Biochemist: The surface this minibinder covers on its target, a glyoxalase, is made of strands, a nearby loop and the N-terminal segment. The binder has 75 residues.

The target sequence is: MHGTIPILPSTDLDRTAAFFATVGFKEEERSEHYLVLGSGDAELHFALQDTATAGQCLVLVVDALALWKRLHEHAVTGVGDVADRAYGLRDFTLVDPDDNQVRIGSPIPSE

The starting binder is: SYIVVSVYQFGGLIIVGINFKGRTYYLVVKEKDVPKRTVYLMPQEDGYVLSDKDEKRVKEIAYNTALYVLEQQNQ

Predicted starting complex, target first:
Amino acid sequence: MHGTIPILPSTDLDRTAAFFATVGFKEEERSEHYLVLGSGDAELHFALQDTATAGQCLVLVVDALALWKRLHEHAVTGVGDVADRAYGLRDFTLVDPDDNQVRIGSPIPSE
Amino acid sequence: SYIVVSVYQFGGLIIVGINFKGRTYYLVVKEKDVPKRTVYLMPQEDGYVLSDKDEKRVKEIAYNTALYVLEQQNQ
């Protein structure tokens, strides 16, 4: 049970790595044209491109609300509103420097 | 044409990523709602809306994918 890992475009891998470090992603691998970032159970892959059409992906994390609060406390740009959605995820959208839209979500806790 | 690009099972949800006609969509089936055949389509980028026919098609694909996952667990 797994799909392919989404590969997002980046026009500047250093800028991408720096932005996602503020989100809590650590650089795991790098080559001249490719970047792999990780945060616990989640991975993001970026391919270097001269021009980029913004991509979208979904990242499932343990606690999306906690992450959202930390991003706001550190004034990270590009952080959308977090909400509990009808489909059962608590999620928000994060927009990176290349306008990629990363939806970050966790299951809504049962009471 | 379509390609199922991801399947996640997490917190009682089965989440299916589908590339359909060049765009990726995420659909959710709550495990408790399988008998009801309820499928949610996650919000898309601003301004883009699938036709009713295409929405029905991606929901059908997602539902059948979720059934397959659950059948493998009941063996």

How should I read the comparisons?

Structural biologist: The structures are computed, and every effect on binding is a prediction drawn from them, not a measurement. Each candidate is built on, and compared with, the best design so far, which we call the reference.

Biochemist: Is the Y26L+Y40V candidate predicted to bind more tightly than the starting design?

Structural biologist: No, less tightly. The binder's Tyr26, in strand 3, lies against target Cys57 and Leu58 and hydrogen-bonds to the Leu58 backbone. Its loop residue Tyr40 rests on target Ala86 and Tyr87. With both rings replaced, the binder cannot be placed reliably, so the new contacts are unknown and neither replacement can be singled out. The start remains the reference.

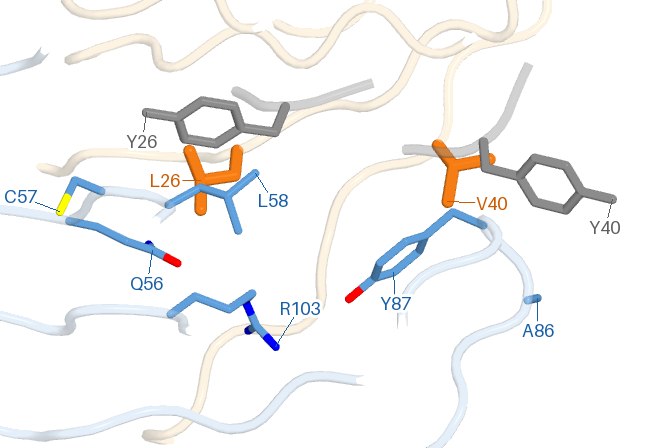
Y26L+Y40V near target Cys57, Leu58, Ala86 and Tyr87, with old side chains gray, new ones orange and target residues blue. Dashes in these pictures mark polar contacts in a single prediction; the text follows the consensus of the predictions, so the two can differ.

Biochemist: Evaluate V5L+T24L: better binder, worse binder, or equivalent?

Structural biologist: A better binder, by prediction, and both replacements carry forward. Binder position 5, in strand 1, keeps its backbone pairing with target Thr4, though another hydrogen bond there goes. In strand 3, Thr24 has no stable contact, whereas Leu24 leans on target Gln56 and makes a backbone hydrogen bond with it. That is a plausible source of the gain, but Leu5 may contribute.

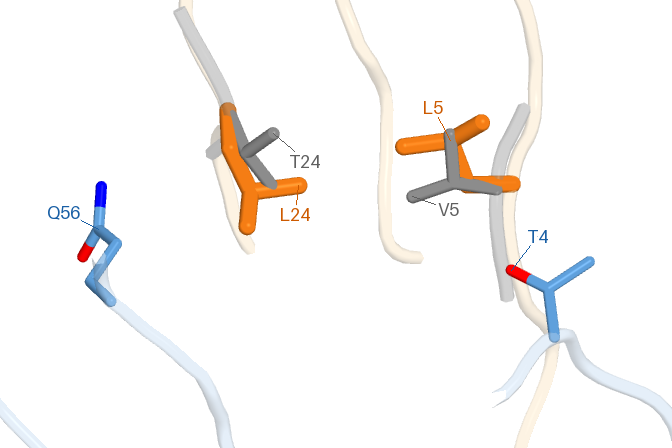
V5L+T24L beside target Thr4 and Gln56.

Biochemist: True or false: relative to the reference, Q9D would favor binding.

Structural biologist: False; predicted binding is about the same. The binder's Gln9, in strand 1, only grazes target Met1, and aspartate finds no lasting partner, so there seems little to lose. Gln9 stays.

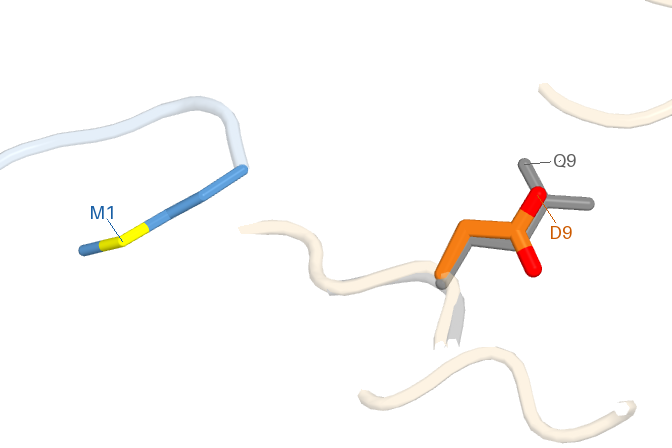
Q9D near target Met1.

Biochemist: Does the S6Q candidate bind more tightly than the reference does?

Structural biologist: Yes, it is predicted to, and it becomes the reference. The binder's Ser6, in strand 1, sits against target Gly3, while the longer glutamine just brushes target Thr4. Those contacts don't explain the improvement.

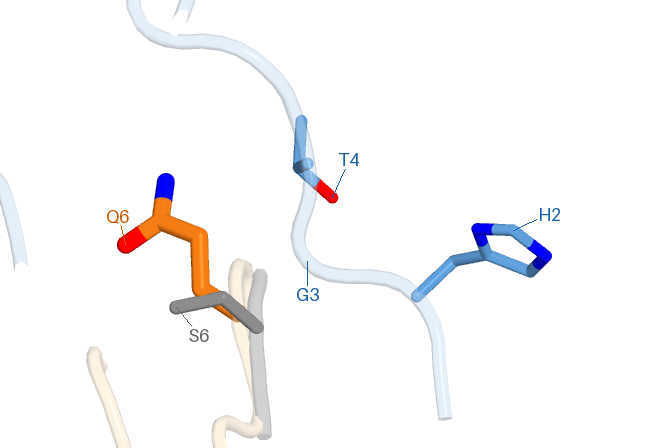
S6Q alongside target His2, Gly3 and Thr4.

Biochemist: Is V28M better, worse, or equivalent?

Structural biologist: Far worse in predicted binding. The binder's Val28, in strand 3, touches target Tyr87. Methionine also reaches target Leu89, but binder Ile15 loses target Leu58, and binder Leu24 loses its hold on target Gln56. I infer that the longer side chain shifts how the sheet sits. We keep valine.

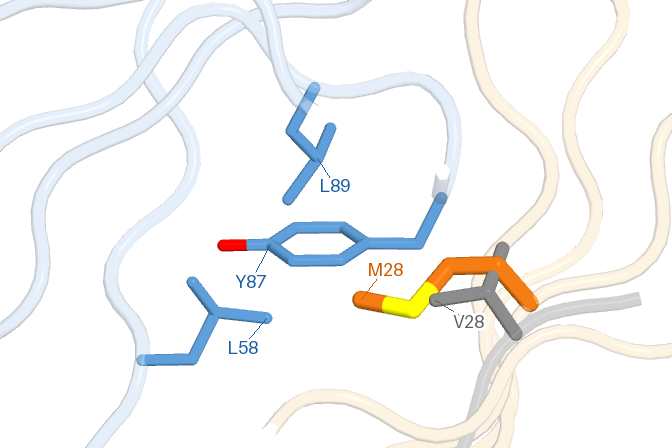
V28M among target Leu58, Tyr87 and Leu89.

Biochemist: True or false: V7D+Y40L would favor binding.

Structural biologist: False; it is expected to disfavor binding heavily. The binder's Val7 skims target Met1 and His2, while Asp7 contacts His2 and pairs with its backbone. Binder Leu40 keeps target Tyr87 but loses Ala86. Aspartate is charged and a poor strand former, which might outweigh its new bond, although this pair alone cannot assign the damage. Neither replacement is kept.

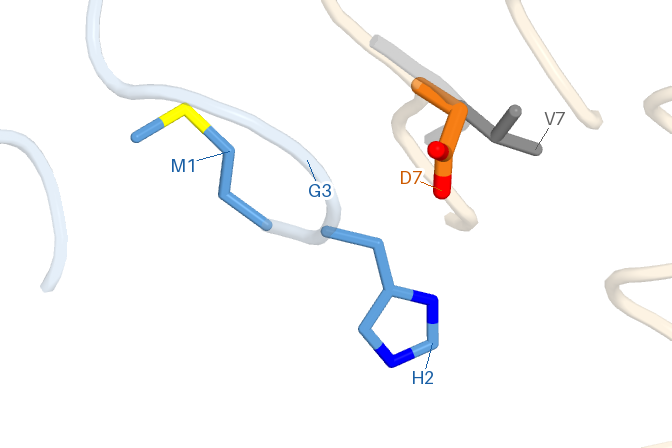
V7D beside target Met1, His2 and Gly3.

Biochemist: Would F10V bind more tightly than the reference?

Structural biologist: Yes, more tightly in the prediction, so it carries forward. The binder's Phe10, in strand 1, touches target Leu60, Val61 and Pro107. Valine keeps only Pro107, while binder Leu24 gains target Pro6. Perhaps a smaller side chain that suits a strand lets the sheet settle better than the bulky ring does.

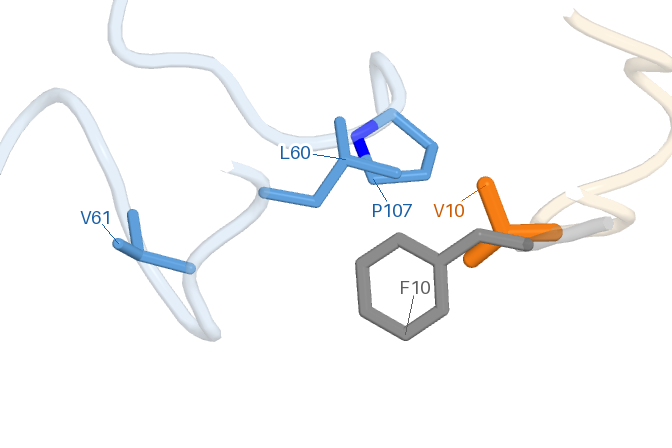
F10V with target Leu60, Val61 and Pro107.

Biochemist: Evaluate Y26S: better, worse, or equivalent?

Structural biologist: A far worse binder, as modelled. Serine at binder position 26 hardly reaches target Leu58, giving up tyrosine's hydrogen bond and its cover of target Cys57. Binder Ile15 and Leu24 lose contacts too, and although binder Met42 gains target Leu58 and Leu89, that evidently doesn't compensate. A hydroxyl seems of little use without the ring that positions it and fills the space. Tyr26 stays.

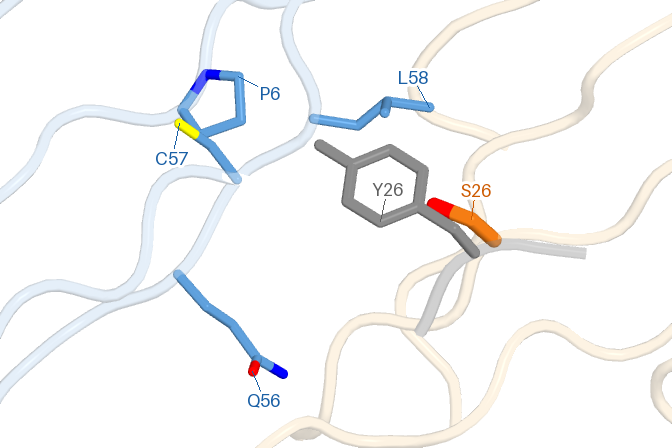
Y26S near target Pro6, Gln56, Cys57 and Leu58.

Biochemist: True or false: Y26F+E45L would favor binding.

Structural biologist: False; it is predicted to weaken binding, and the reference stands. Binder Phe26 still covers target Cys57 and Leu58, but lacks the hydroxyl for the backbone bond. In the binder's loop, Leu45 still touches target Thr93 and Gln101, but loses glutamate's hydrogen bond to Thr93 and salt bridge with target Arg103. Either polar loss could matter, as could the contacts that binder Leu24 also drops.

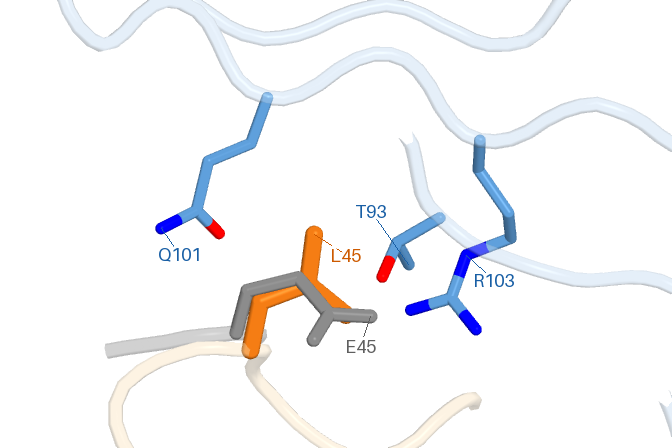
E45L beside target Thr93, Gln101 and Arg103.

Biochemist: Does V28L+Q44H bind more tightly than the reference?

Structural biologist: No, the prediction is looser binding, so both are set aside. Binder Leu28 adds target Leu89 to its Tyr87 contact, as methionine does. In the binder's loop, His44 keeps glutamine's hydrogen bond to target Gln56 and adds packing, but neighboring Pro43 loses its backbone bond to target Arg103. This fits a preference for a compact residue at 28, though His44 may share the blame.

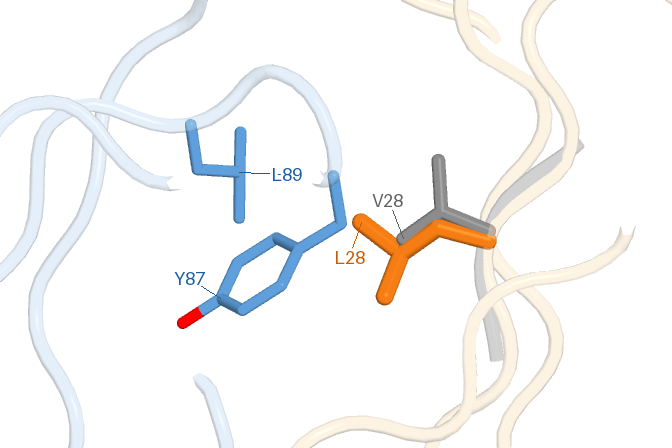
V28L with target Tyr87 and Leu89.

Biochemist: How does V10L+L24M compare: better, worse, or equivalent?

Structural biologist: About equivalent in predicted binding. Binder Leu10 reaches target Leu60 as well as Pro107. Binder Met24 retains target Pro6 and Gln56, but without the backbone hydrogen bond, and the binder's loop contacts rearrange. Both positions may accept similar hydrophobic residues, or their effects may cancel. The reference is unchanged.

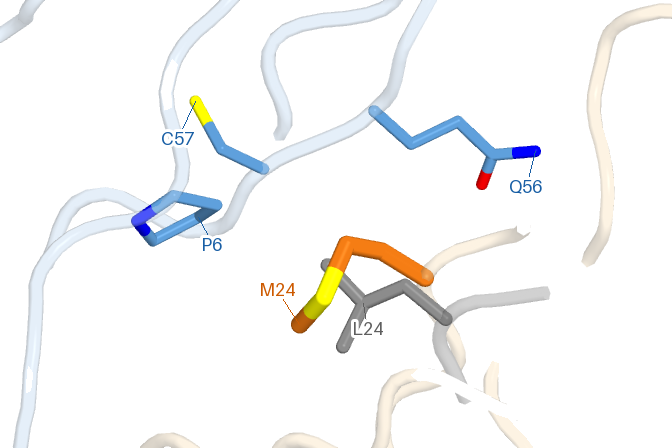
L24M near target Pro6, Gln56 and Cys57.

Biochemist: True or false: Y8E would favor binding.

Structural biologist: False; it is expected to disfavor binding and is dropped. The binder's Tyr8, in strand 1, lies against target Met1 and Leu60. Glutamate keeps Leu60 but trades Met1 for target His2, and binder Gln6 and Leu24 both lose target Pro6. A carboxylate is costly to strip of water, so it probably suits this greasy patch less than a ring does.

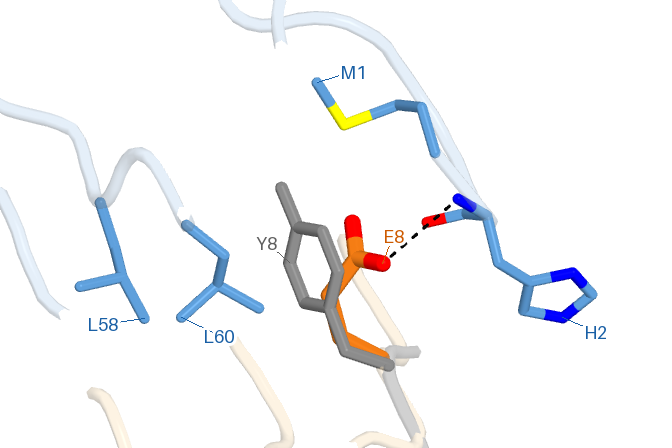
Y8E among target Met1, His2, Leu58 and Leu60.

Biochemist: Does the Y8W+Y25R candidate bind more tightly than the reference?

Structural biologist: Yes, its computed binding is tighter, making it the new reference. Binder Trp8 keeps target Met1 and Leu60 and extends to Leu58. Binder Met42 moves from target Arg103 onto Leu58 and Leu89, among other shifts. Position 25, in the binder's strand 3, has no persistent target contact as either tyrosine or arginine. The broader ring is the likelier cause, but the two replacements aren't separated.

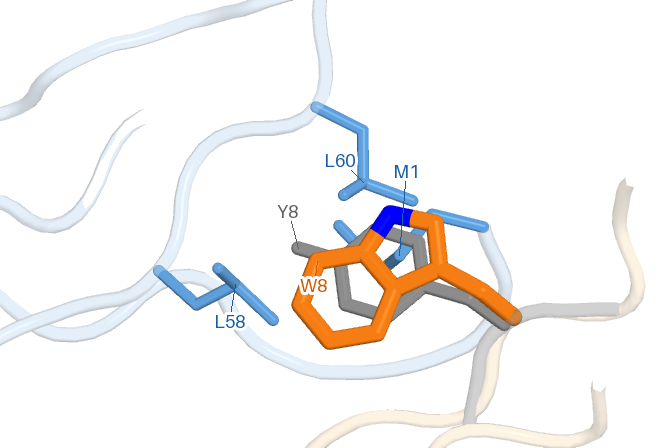
Y8W with target Met1, Leu58 and Leu60.

Biochemist: Evaluate Y26I+E45R: better, worse, or equivalent?

Structural biologist: A far worse binder by prediction, and not retained. The candidate has no dependable placement, so I can only reason from the reference. Isoleucine removes the binder's ring and hydroxyl at target Leu58. Arginine puts a positive charge where binder Glu45 pairs with target Arg103, potentially turning attraction into repulsion. Either or both could be responsible.

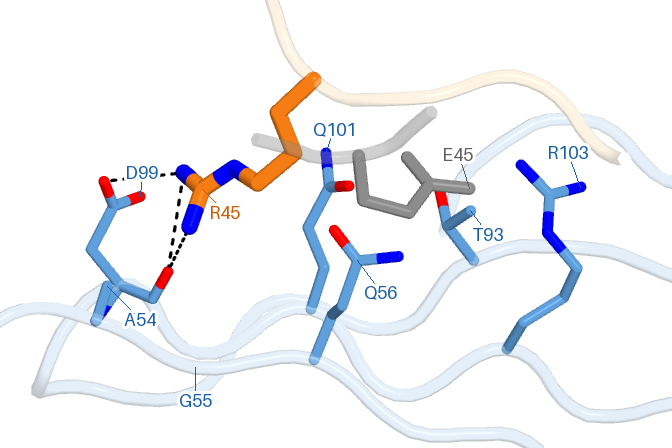
E45R near target Gln56, Thr93, Gln101 and Arg103.

Biochemist: True or false: V7Q would favor binding.

Structural biologist: False; modelled binding is essentially unaffected, so valine stays. Binder Val7 now pairs with the backbone of target His2, and glutamine preserves that bond while adding some contact. A main-chain bond can be made by different residues, which may explain the tolerance, though it needn't extend to aspartate.

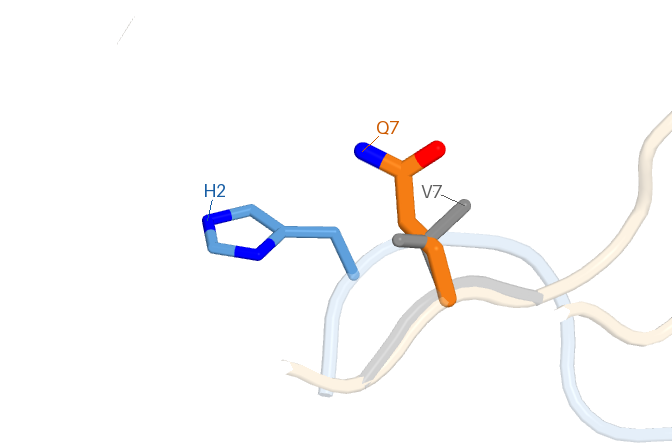
V7Q beside target His2.

Biochemist: Would W8H+L24V bind more tightly than the reference?

Structural biologist: No, less tightly, according to the prediction. Binder His8 holds only target Leu60, losing Met1 and Leu58, whereas binder Val24 preserves leucine's contacts with target Pro6 and Gln56. That points toward the smaller, more polar ring without isolating it. Neither replacement carries forward.

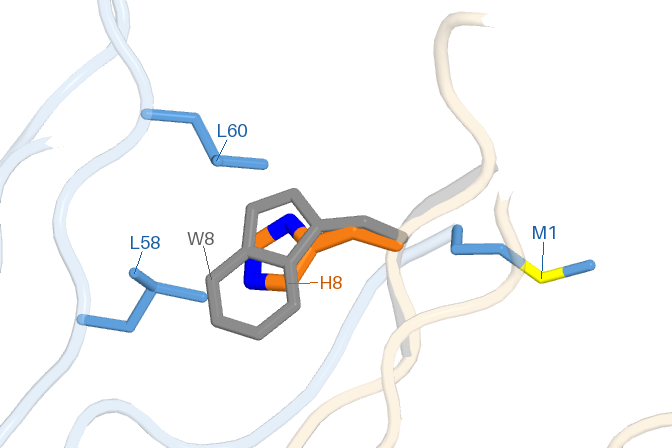
W8H near target Met1, Leu58 and Leu60.

Biochemist: And W8I alone: better, worse, or equivalent?

Structural biologist: A worse binder, as computed. Binder Ile8 touches target Met1 and Leu60 but misses Leu58, and binder Gln6 loses target Met1. Being hydrophobic is apparently not enough, and tryptophan's breadth seems to count. Trp8 stays.

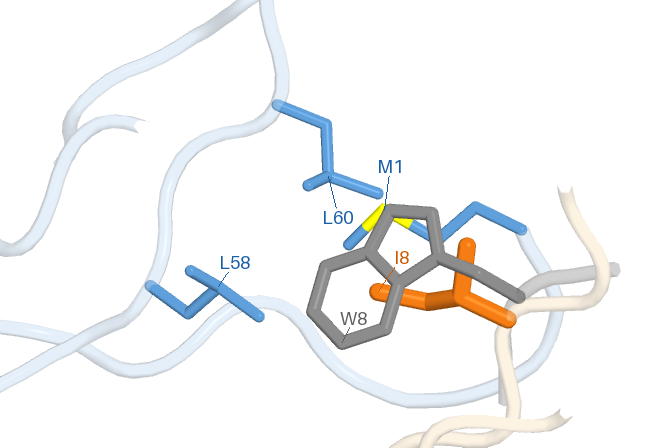
W8I among target Met1, Leu58 and Leu60.

Biochemist: True or false: Q6H+D46E would favor binding.

Structural biologist: False; expected binding is about level, and the reference holds. Binder His6 keeps target Met1 and Pro6, adds Gly3, and hydrogen-bonds to the backbone of target Thr4. In the binder's loop, Glu46 loses aspartate's faint touch on target Gln56, while neighboring Glu45 loses target Gln101 and the Arg103 salt bridge. Gains in one region may offset losses in the other.

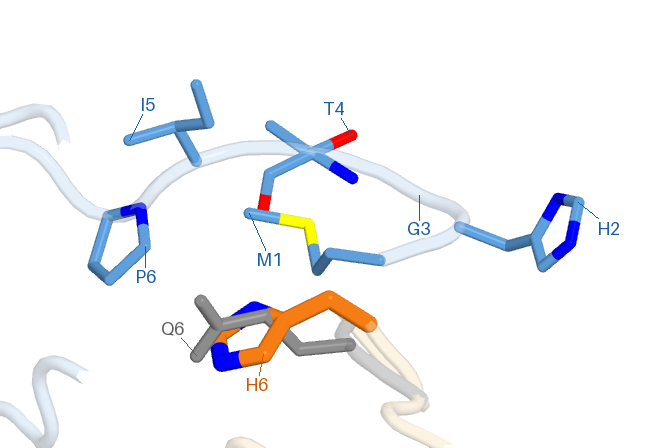
Q6H alongside target Met1 through Pro6.

Biochemist: Does Y40L by itself bind more tightly than the reference?

Structural biologist: No, it is predicted to bind about as tightly, so Tyr40 stays. Leucine at this binder loop position loses target Ala86 but keeps Tyr87, which appears sufficient. That suggests aspartate is the main liability in V7D+Y40L, although the reference differs between the two comparisons.

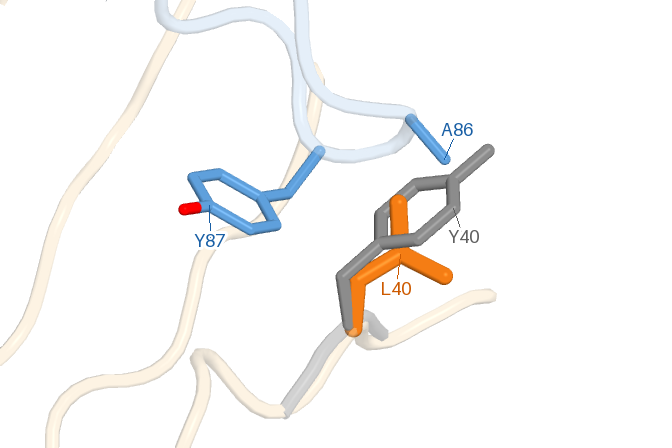
Y40L beside target Ala86 and Tyr87.

Biochemist: Which candidate ranks highest overall?

Structural biologist: The one carrying V5L+S6Q+Y8W+F10V+T24L+Y25R. Its predicted binding is far better than the start's, and its interface is modelled with confidence.

Its sequence is: SYIVLQVWQVGGLIIVGINFKGRLRYLVVKEKDVPKRTVYLMPQEDGYVLSDKDEKRVKEIAYNTALYVLEQQNQ

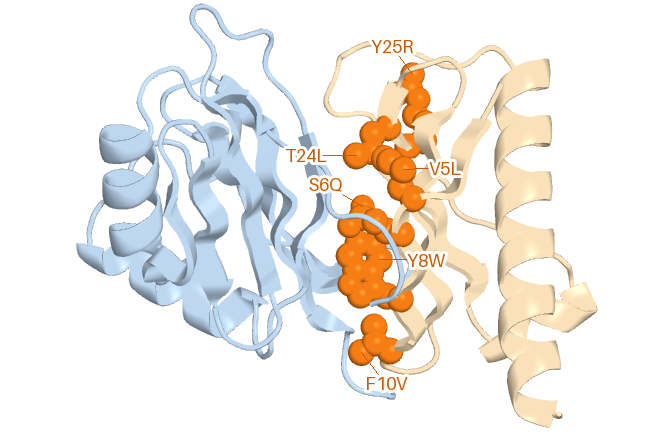
The whole final complex, with the target pale blue, the binder pale orange and side chains that differ from the start as orange spheres.

Biochemist: So what does this target want from a binder?

Structural biologist: The predictions favor a binder whose first strand pairs, through positions 5 and 7, with the backbone of target Thr4 and His2, and whose sheet covers the neighboring hydrophobic surface. Two binder aromatics stand out. Tyr26 covers target Cys57 and Leu58 while bonding to the backbone, and Trp8 spans target Met1, Leu58 and Leu60.

Around them, the binder does well with compact valines at 10 and 28, against target Pro107 and Tyr87 respectively, and with leucine at 24, against target Pro6 and Gln56. Glutamine is favored over serine at binder position 6, for unclear reasons. Binder Glu45 complements target Arg103, though its contribution is never isolated. The binder's Leu13, Ile15, Lys30, Met42 and Pro43 complete the interface around target Tyr87 and Leu89, but no candidate tests them. Binder position 40 accepts tyrosine or leucine.

The predictions argue against removing the binder's Tyr26, putting a smaller or charged residue at 8, lengthening 28, and probably placing aspartate at 7. They favor side chains sized to their sites, since extra contacts at 10 and 28 bring no expected gain in binding.